Edits to an antibody Fv against a Sphingomonadales DUF3489 protein

The starting design is an antibody Fv modelled against a DUF3489 domain-containing protein from Sphingomonadales. Every structure and every change in binding described here comes from computation, not measurement.

Target: MSRTTRKAAEQANTSPEPTTKIGTVTALLQRKIGATLAEMMDATGWQPHSTRAVLTGLRKKGHVLEKSKRDDATCYRIVELA

Starting design: VH: QVHLVQSGSELKKPGASVKVSCKASGYNFDDLAIKWVRQAPGQGLEWMGWIKPYGGKPAYAQGFTGRFVFSLDTSVDTAFLEISSLKTEDTGIYYCATDKIVIEDGILILSSSDSVWGRGTLVTVSS VL: QSVLTQPPSASGTPGQSVNISCSGSSSILENPSVYWYQQLPGTAPKLLIYRDDERSSGVPDRFSGSKSDTSASLAISGLRSEDEADYYCATWDFSLAAFLFGGGTKLTVL

Co-folded model of the target and the binder:
Amino acid sequence: MSRTTRKAAEQANTSPEPTTKIGTVTALLQRKIGATLAEMMDATGWQPHSTRAVLTGLRKKGHVLEKSKRDDATCYRIVELA
Amino acid sequence: QVHLVQSGSELKKPGASVKVSCKASGYNFDDLAIKWVRQAPGQGLEWMGWIKPYGGKPAYAQGFTGRFVFSLDTSVDTAFLEISSLKTEDTGIYYCATDKIVIEDGILILSSSDSVWGRGTLVTVSS
Amino acid sequence: QSVLTQPPSASGTPGQSVNISCSGSSSILENPSVYWYQQLPGTAPKLLIYRDDERSSGVPDRFSGSKSDTSASLAISGLRSEDEADYYCATWDFSLAAFLFGGGTKLTVL
Repeated sequence: MSRTTRKAAEQANTSPEPTTKIGTVTALLQRKIGATLAEMMDATGWQPHSTRAVLTGLRKKGHVLEKSKRDDATCYRIVELA
Repeated sequence: QVHLVQSGSELKKPGASVKVSCKASGYNFDDLAIKWVRQAPGQGLEWMGWIKPYGGKPAYAQGFTGRFVFSLDTSVDTAFLEISSLKTEDTGIYYCATDKIVIEDGILILSSSDSVWGRGTLVTVSS
Repeated sequence: QSVLTQPPSASGTPGQSVNISCSGSSSILENPSVYWYQQLPGTAPKLLIYRDDERSSGVPDRFSGSKSDTSASLAISGLRSEDEADYYCATWDFSLAAFLFGGGTKLTVL
């Protein structure tokens, strides 16, 4: 009963891909810890092309990012909101 | 190579206004982030905020959201800090500094590897 | 006071190594990039270190940066009299969208 209800709720939670992905990535980049490329790829469904499109959208909105390091990976953070 | 030339020292009375200039050369002005930093006499550095090239929208640190205005004049590659209703506690050295904004993999990145500072402008406010 | 805490002073003799610490909340250590600035007497600050441990252009390799869970450190090896200056750490505070300087450390070379 509870597993079927949970699965149905998860299946019904589908959002339009472009808006959901850029909103999700933006939220990751606004966290205190920011986001690595791998974390952004996970949020965009493991497709580098989708991740690049979202990052280009951030540029067009005028977001400026800072690079840092976290556990030997490049990490990005928004330092200025558009 | 970026160079920043700041306007000269100012001696003002309380209640007056001052406008400090910071002229940039050696790089495309639209690709510079201009930061403003205050240093009161005998004290440390205090970040006042910055102004980014897209739209010239300033961002101010807490404590600098009132009497302090950042602006740009791209026709002469110059950033300005205006302080109105001057108080004696506004006495200090005001620095402009730059980071470059570069495009890397389609995104805008702050690049600090060759960050540059102006020599500072002393503003003295006394009765 | 500053969110970033530095000792107000440090000292060493020529040829020694010295470390200048910069302490902050755990949020500094999770992801903020730490910067180090040198301010020689009567001059503007100069960037030494960015992204925790990368040297700015023209900075000699006797200056190095590091970061751990709750603090960052600037190390100066082969100390010289011209290293006598004020040193500031700095980082972004994401909750304020602001850049924060530490209180500064006056280094004396004896």

Binder residues are marked heavy or light and numbered sequentially along each chain, not by an antibody scheme. The heavy CDR3 loop lies along a target strand, with heavy L108 and L110 pairing backbone to backbone with target L65. Heavy I107 and I109 rest against target L65 and Y76, and heavy E104 forms a salt bridge with target K67. The light chain meets target I33, E66, K69 and R77, among others, while heavy W50 and light W92 both touch target V79.

Trial 1 makes the edit light W92Y, at a CDR3 tryptophan that lies against target E66 and V79. Computed binding goes down sharply, and the starting design is kept. The variant cannot be placed reliably, so its contacts are unknown. The smaller tyrosine ring may cover this surface less well than the indole.

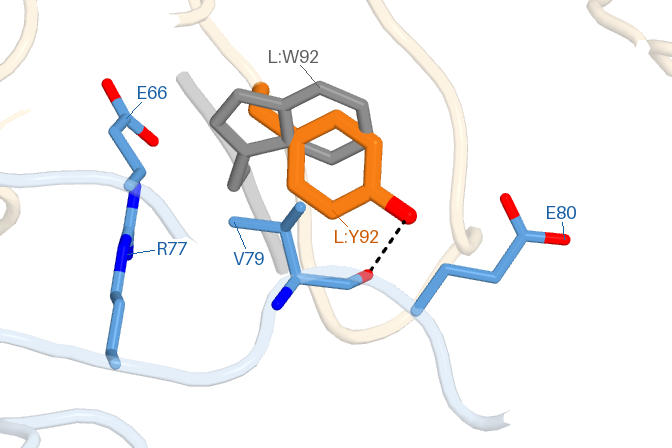
Light W92Y near target E66, R77, V79 and E80, with the old side chain gray, the new one orange and target residues blue. Dashes in these pictures mark polar contacts in a single prediction; the text counts only contacts that most of the models share.

Trial 2 combines heavy I107V and I109P with light R51E and D53I. Between them, the isoleucines touch target L55, L65, K67 and Y76. In CDR2, light R51 sits against the like-charged target K67, and light D53 pairs with target K69. The result is a large predicted loss, with no dependable binding pose. Proline could disturb the strand pairing and isoleucine cannot keep a salt bridge, but no single edit can be blamed.

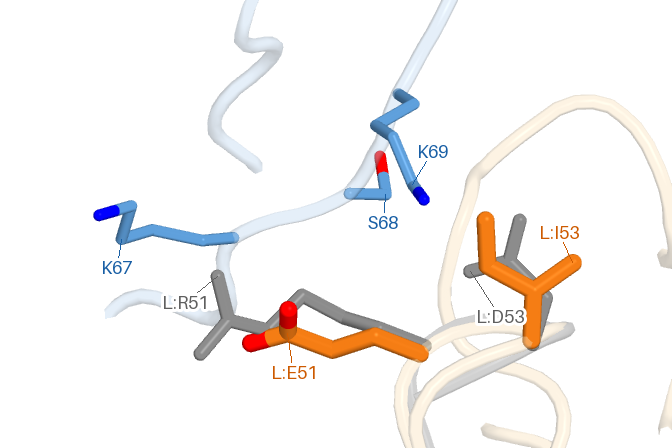
Light R51E and D53I laid onto the earlier pose, beside target K67, S68 and K69.

Trial 3, light F94E, replaces a CDR3 ring that rests on target R77. The predicted effect is negative, and the variant's position on the target is uncertain. Glutamate could in principle pair with arginine, but a broad nonpolar surface seems more useful here.

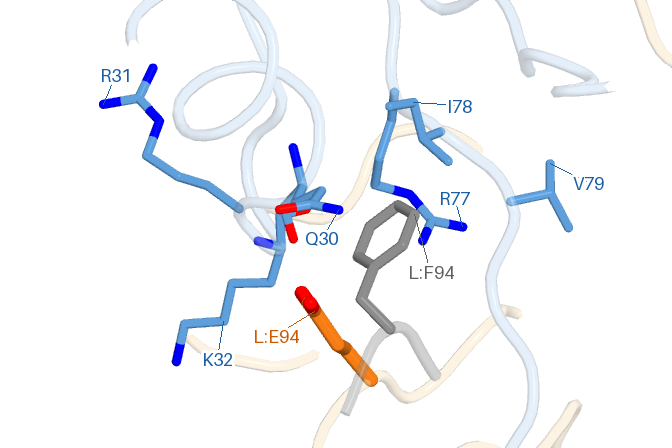
Light F94E with target Q30, R31, K32, R77, I78 and V79.

Trial 4 is heavy W50D, at a CDR2 tryptophan in contact with target V79. Computed binding goes up by a large margin, and this becomes the best design so far. The pose shifts. Heavy Y54 gains a backbone hydrogen bond to target R59, light N31 moves from target I33 to target R31, and light S33 and Y35 lose their hydrogen bonds to target E66. Heavy D50 and D99 both end up near target E80, which should be repulsive, so the new residue's own contacts do not explain the gain. Removing the bulky ring may let the whole Fv settle differently.

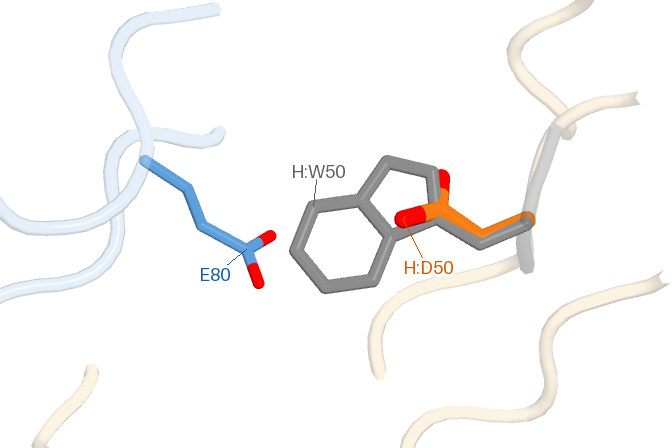
Heavy W50D near target E80, with the old binder laid onto the new pose.

Trial 5 makes the edit light N31E in CDR1. The asparagine now touches target Q30 and R31, hydrogen bonds to the backbone of target K32, and uses its own backbone to bond with target R77. The variant is far inferior by the score and has no reliable pose. With its neighbours unchanged, the loop may not accommodate a longer, charged side chain.

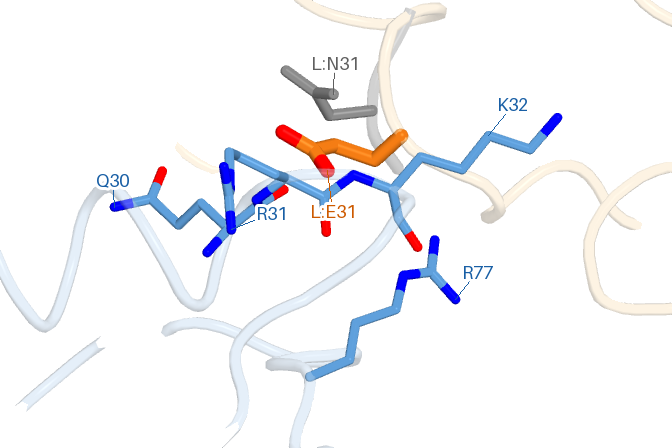
Light N31E laid onto the earlier pose, with target Q30, R31, K32 and R77.

Trial 6, heavy Y54W, enlarges the CDR2 residue that makes a backbone hydrogen bond to target R59. A large predicted loss follows. The pose moves, leaving the tryptophan only grazing target R59 and G62. Heavy E104 and L110 gain some packing, but heavy K52 loses its salt bridge to target E80, heavy I101 leaves target V64, and heavy G106 loses its bond to target R59. The larger ring probably does not fit the previous arrangement.

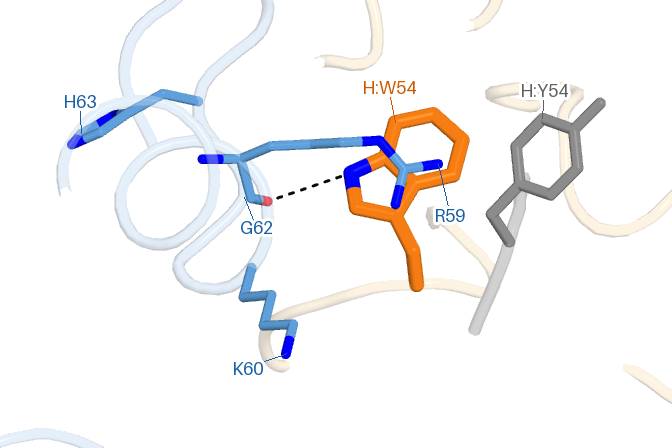
Heavy Y54W beside target R59, K60, G62 and H63.

Trial 7 tries light N31R, again replacing the asparagine that contacts target Q30, R31, K32 and R77. Computed binding goes down steeply, and no trustworthy pose emerges. Repulsion is a plausible cause, since the edit brings a positive charge to an already basic patch.

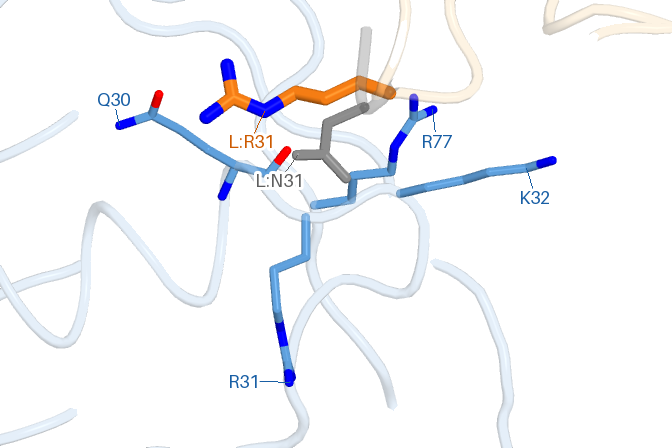
Light N31R laid onto the earlier pose, with target Q30, R31, K32 and R77.

Trial 8, heavy E104K, reverses the charge of the CDR3 residue paired with target K67. The predicted effect is strongly negative. The complex is too uncertain to read, but lysine facing lysine would be expected to turn an attraction into a repulsion.

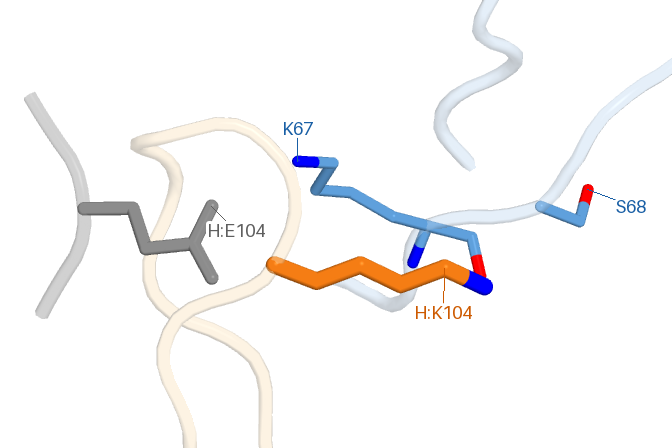
Heavy E104K laid onto the earlier pose, near target K67 and S68.

Trial 9 is heavy I107K, where the CDR3 isoleucine nestles against target L55 and L65. This gives a large predicted loss and leaves the pose unresolved. These leucines offer a nonpolar surface between helix and strand, which probably cannot make up for stripping water from a lysine.

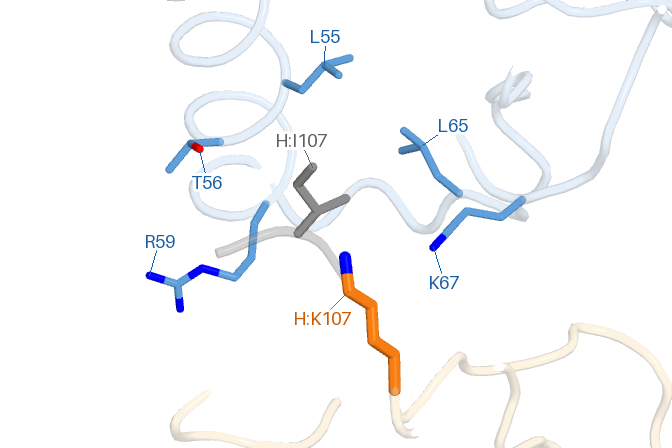
Heavy I107K laid onto the earlier pose, among target L55, T56, R59, L65 and K67.

Trial 10, heavy D99E, lengthens a CDR3 acid that lies close to target E80. By the score, the variant is far inferior. The glutamate has no consistent target contact, and heavy G106 loses its backbone hydrogen bond to target R59. The contacts explain little, though the shorter aspartate may help hold the loop's shape.

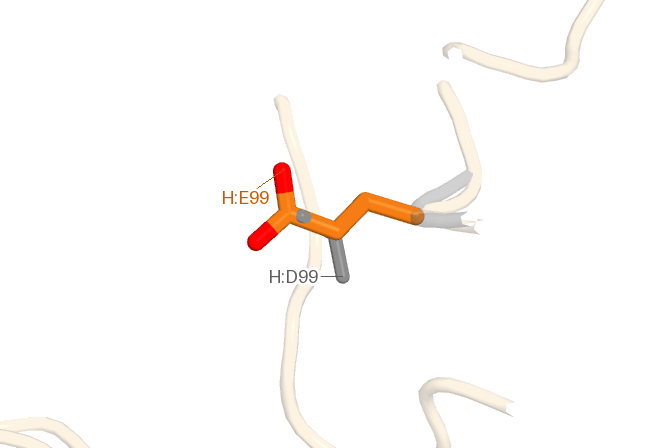
Heavy D99E, with the old binder laid onto the new pose and no target residue close enough to draw.

Trial 11 makes the edit heavy K52L. This CDR2 lysine lies along target V64 and E80 and forms a salt bridge with the latter. Computed binding goes down a long way, and the variant has no convincing placement. Leucine offers nonpolar surface but no charge, suggesting that the pairing with target E80 matters.

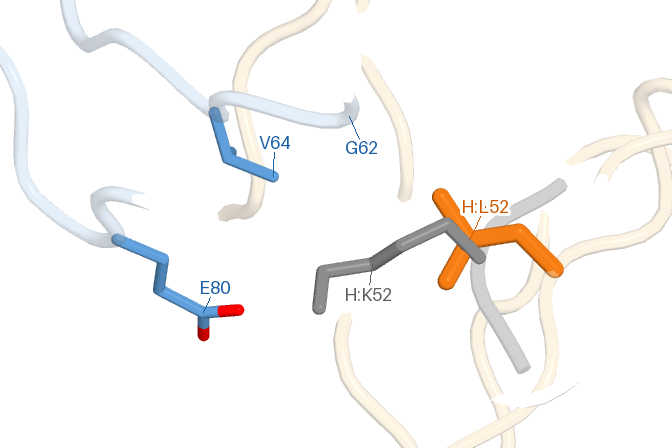
Heavy K52L laid onto the earlier pose, with target G62, V64 and E80.

Trial 12 combines heavy I101Y in CDR3 with light E30R, N31E and S33D in CDR1. Beforehand, heavy I101 touches target V64, light E30 just brushes target K32, light N31 contacts target Q30, R31, K32 and R77, and light S33 hydrogen bonds to target R77. The result is a predicted gain, and all four edits join heavy W50D in the best design so far.

Heavy Y101 keeps the contact with target V64 and adds packing and a hydrogen bond to target E80, which also gains a salt bridge from heavy K35. Light D33 forms salt bridges with target K32 and R77, though it is near target E66. Light E31 rests on target R31 and, like light P32, bonds to target K32 through the backbone. Light R30 remains peripheral. Heavy G106 loses its bond to target R59, and heavy I109 its contact with target K67. Better polar matching probably outweighs these losses, but the credit cannot be divided. Light N31E, a large predicted loss alone, is at least tolerated in this company.

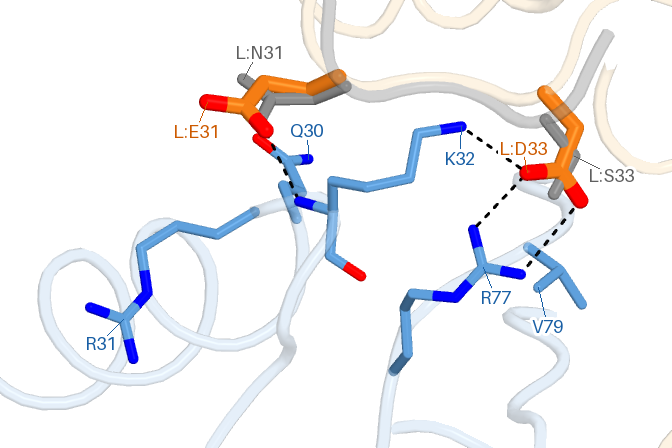
Light N31E and S33D with target Q30, R31, K32, R77 and V79.

Trial 13 is light R51Y, at a CDR2 arginine that now pairs with target E66 while lying near target R77. The variant is inferior by the score. Tyrosine lies against target E66 and V79, and light D33 is no longer close to target E66, but neither change appears to repay the lost salt bridge.

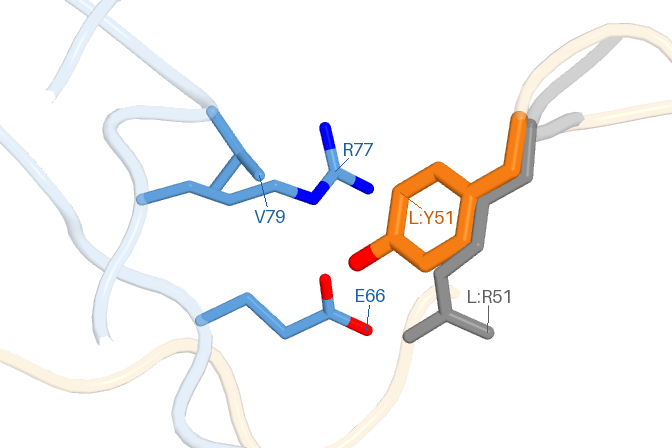
Light R51Y beside target E66, R77 and V79.

Trial 14, light P32E, replaces the CDR1 proline whose backbone bonds to target K32. The predicted loss is large. Glutamate lacks that bond and only skims target K32 and V79. Light F94 and A97 gain contacts with target E80 and A82 respectively, but heavy K35 loses its salt bridge to target E80, and heavy K52 loses its packing there and its bond to the target L81 backbone. Proline's rigidity may position the loop, with consequences for both chains.

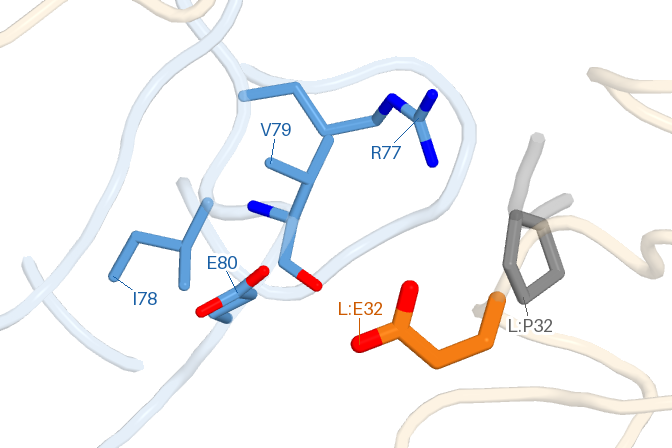
Light P32E with target R77, I78, V79 and E80.

Trial 15, heavy D50R, reverses the charge of the aspartate near target E80. Computed binding goes down sharply. Arginine does form a salt bridge with target E80 and a hydrogen bond to the target L81 backbone. However, heavy K52 gives up its own salt bridge and its packing against target V64 and E80, bonding to the target G62 backbone instead. The arginine seems to displace a more useful partner. Together with the original tryptophan, this suggests that small size matters more than complementary charge at heavy position 50.

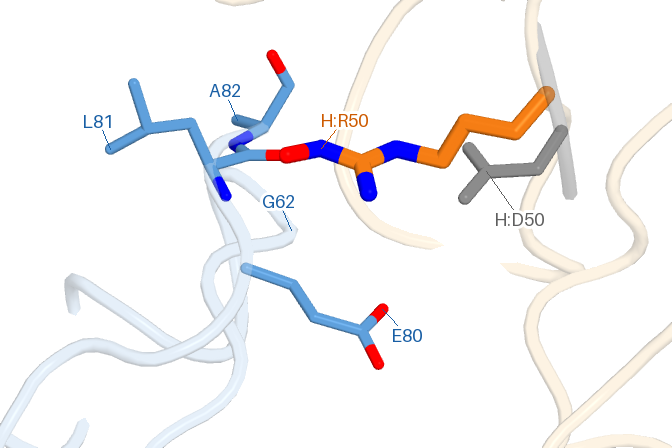
Heavy D50R near target G62, E80, L81 and A82.

Trial 16 makes the edit heavy L110R. The CDR3 leucine pairs its backbone with target L65 and touches target V79. The predicted effect is positive, and the edit is carried into the best design so far. Arginine keeps both interactions, lies along target E66, and adds salt bridges with target E66 and E80. Its long stem likely stands in for leucine while its charged tip reaches the acids.

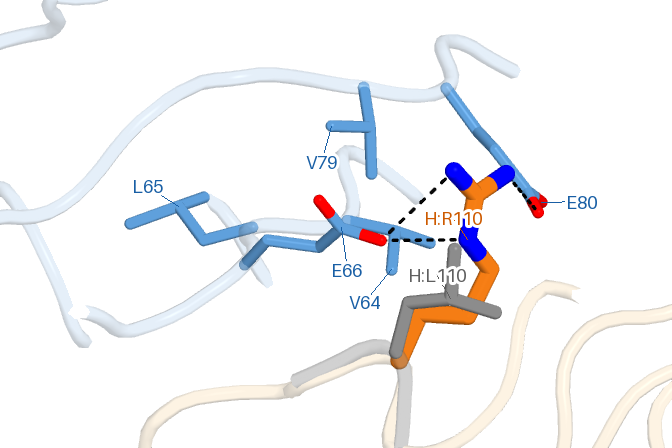
Heavy L110R with target V64, L65, E66, V79 and E80, the old binder laid onto the new pose.

Trial 17, heavy D105Y, changes a CDR3 aspartate that hardly reaches target T56. Computed binding goes down. Tyrosine makes only glancing contact with target R52 and T56. Elsewhere, heavy K52 loses its bond to the target L81 backbone, and heavy A59 and Y101 lose packing against target A82 and E80 respectively. The local contacts do not explain these more distant losses.

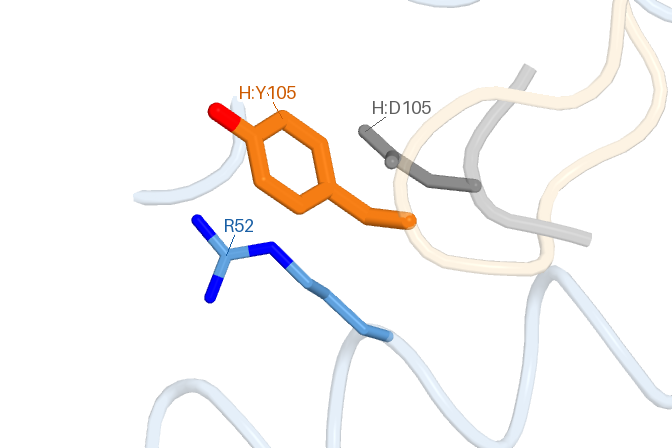
Heavy D105Y near target R52.

The best design overall is the one from trial 16, carrying heavy W50D, I101Y and L110R with light E30R, N31E and S33D. It shows a large predicted gain over the start, and its interface is modelled with confidence.

Final design: VH: QVHLVQSGSELKKPGASVKVSCKASGYNFDDLAIKWVRQAPGQGLEWMGDIKPYGGKPAYAQGFTGRFVFSLDTSVDTAFLEISSLKTEDTGIYYCATDKYVIEDGILIRSSSDSVWGRGTLVTVSS VL: QSVLTQPPSASGTPGQSVNISCSGSSSILREPDVYWYQQLPGTAPKLLIYRDDERSSGVPDRFSGSKSDTSASLAISGLRSEDEADYYCATWDFSLAAFLFGGGTKLTVL

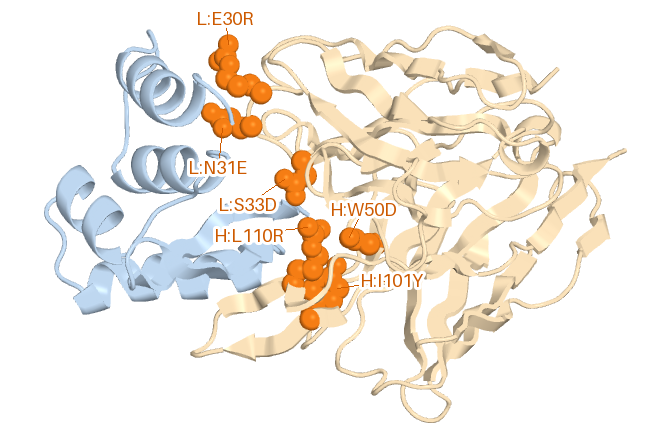
The whole final complex, with the target pale blue, the binder pale orange and the side chains that differ from the start as orange spheres.

For this target, the predictions favor a heavy CDR3 that pairs its backbone with target L65, with nonpolar side chains at heavy 107 to 109 and an acid at heavy 104 facing target K67. Target E66 and E80 are best met by positive partners: heavy K35, K52 and R110, and light R51. A small residue at heavy 50 appears to leave room for that network. The favored design also offers heavy Y101 to target E80, and light E31 and D33 to the basic patch of target R31, K32 and R77, though these are supported only as a group with light E30R.

The predictions also favor keeping the rings of light W92, light F94 and heavy Y54, the proline at light 32 and the short acid at heavy 99. They argue against bulk at heavy 50, a larger ring at heavy 54, tyrosine at heavy 105, positive charge at light 31 or heavy 104 and 107, and a new salt bridge that comes at the cost of a well-placed existing one.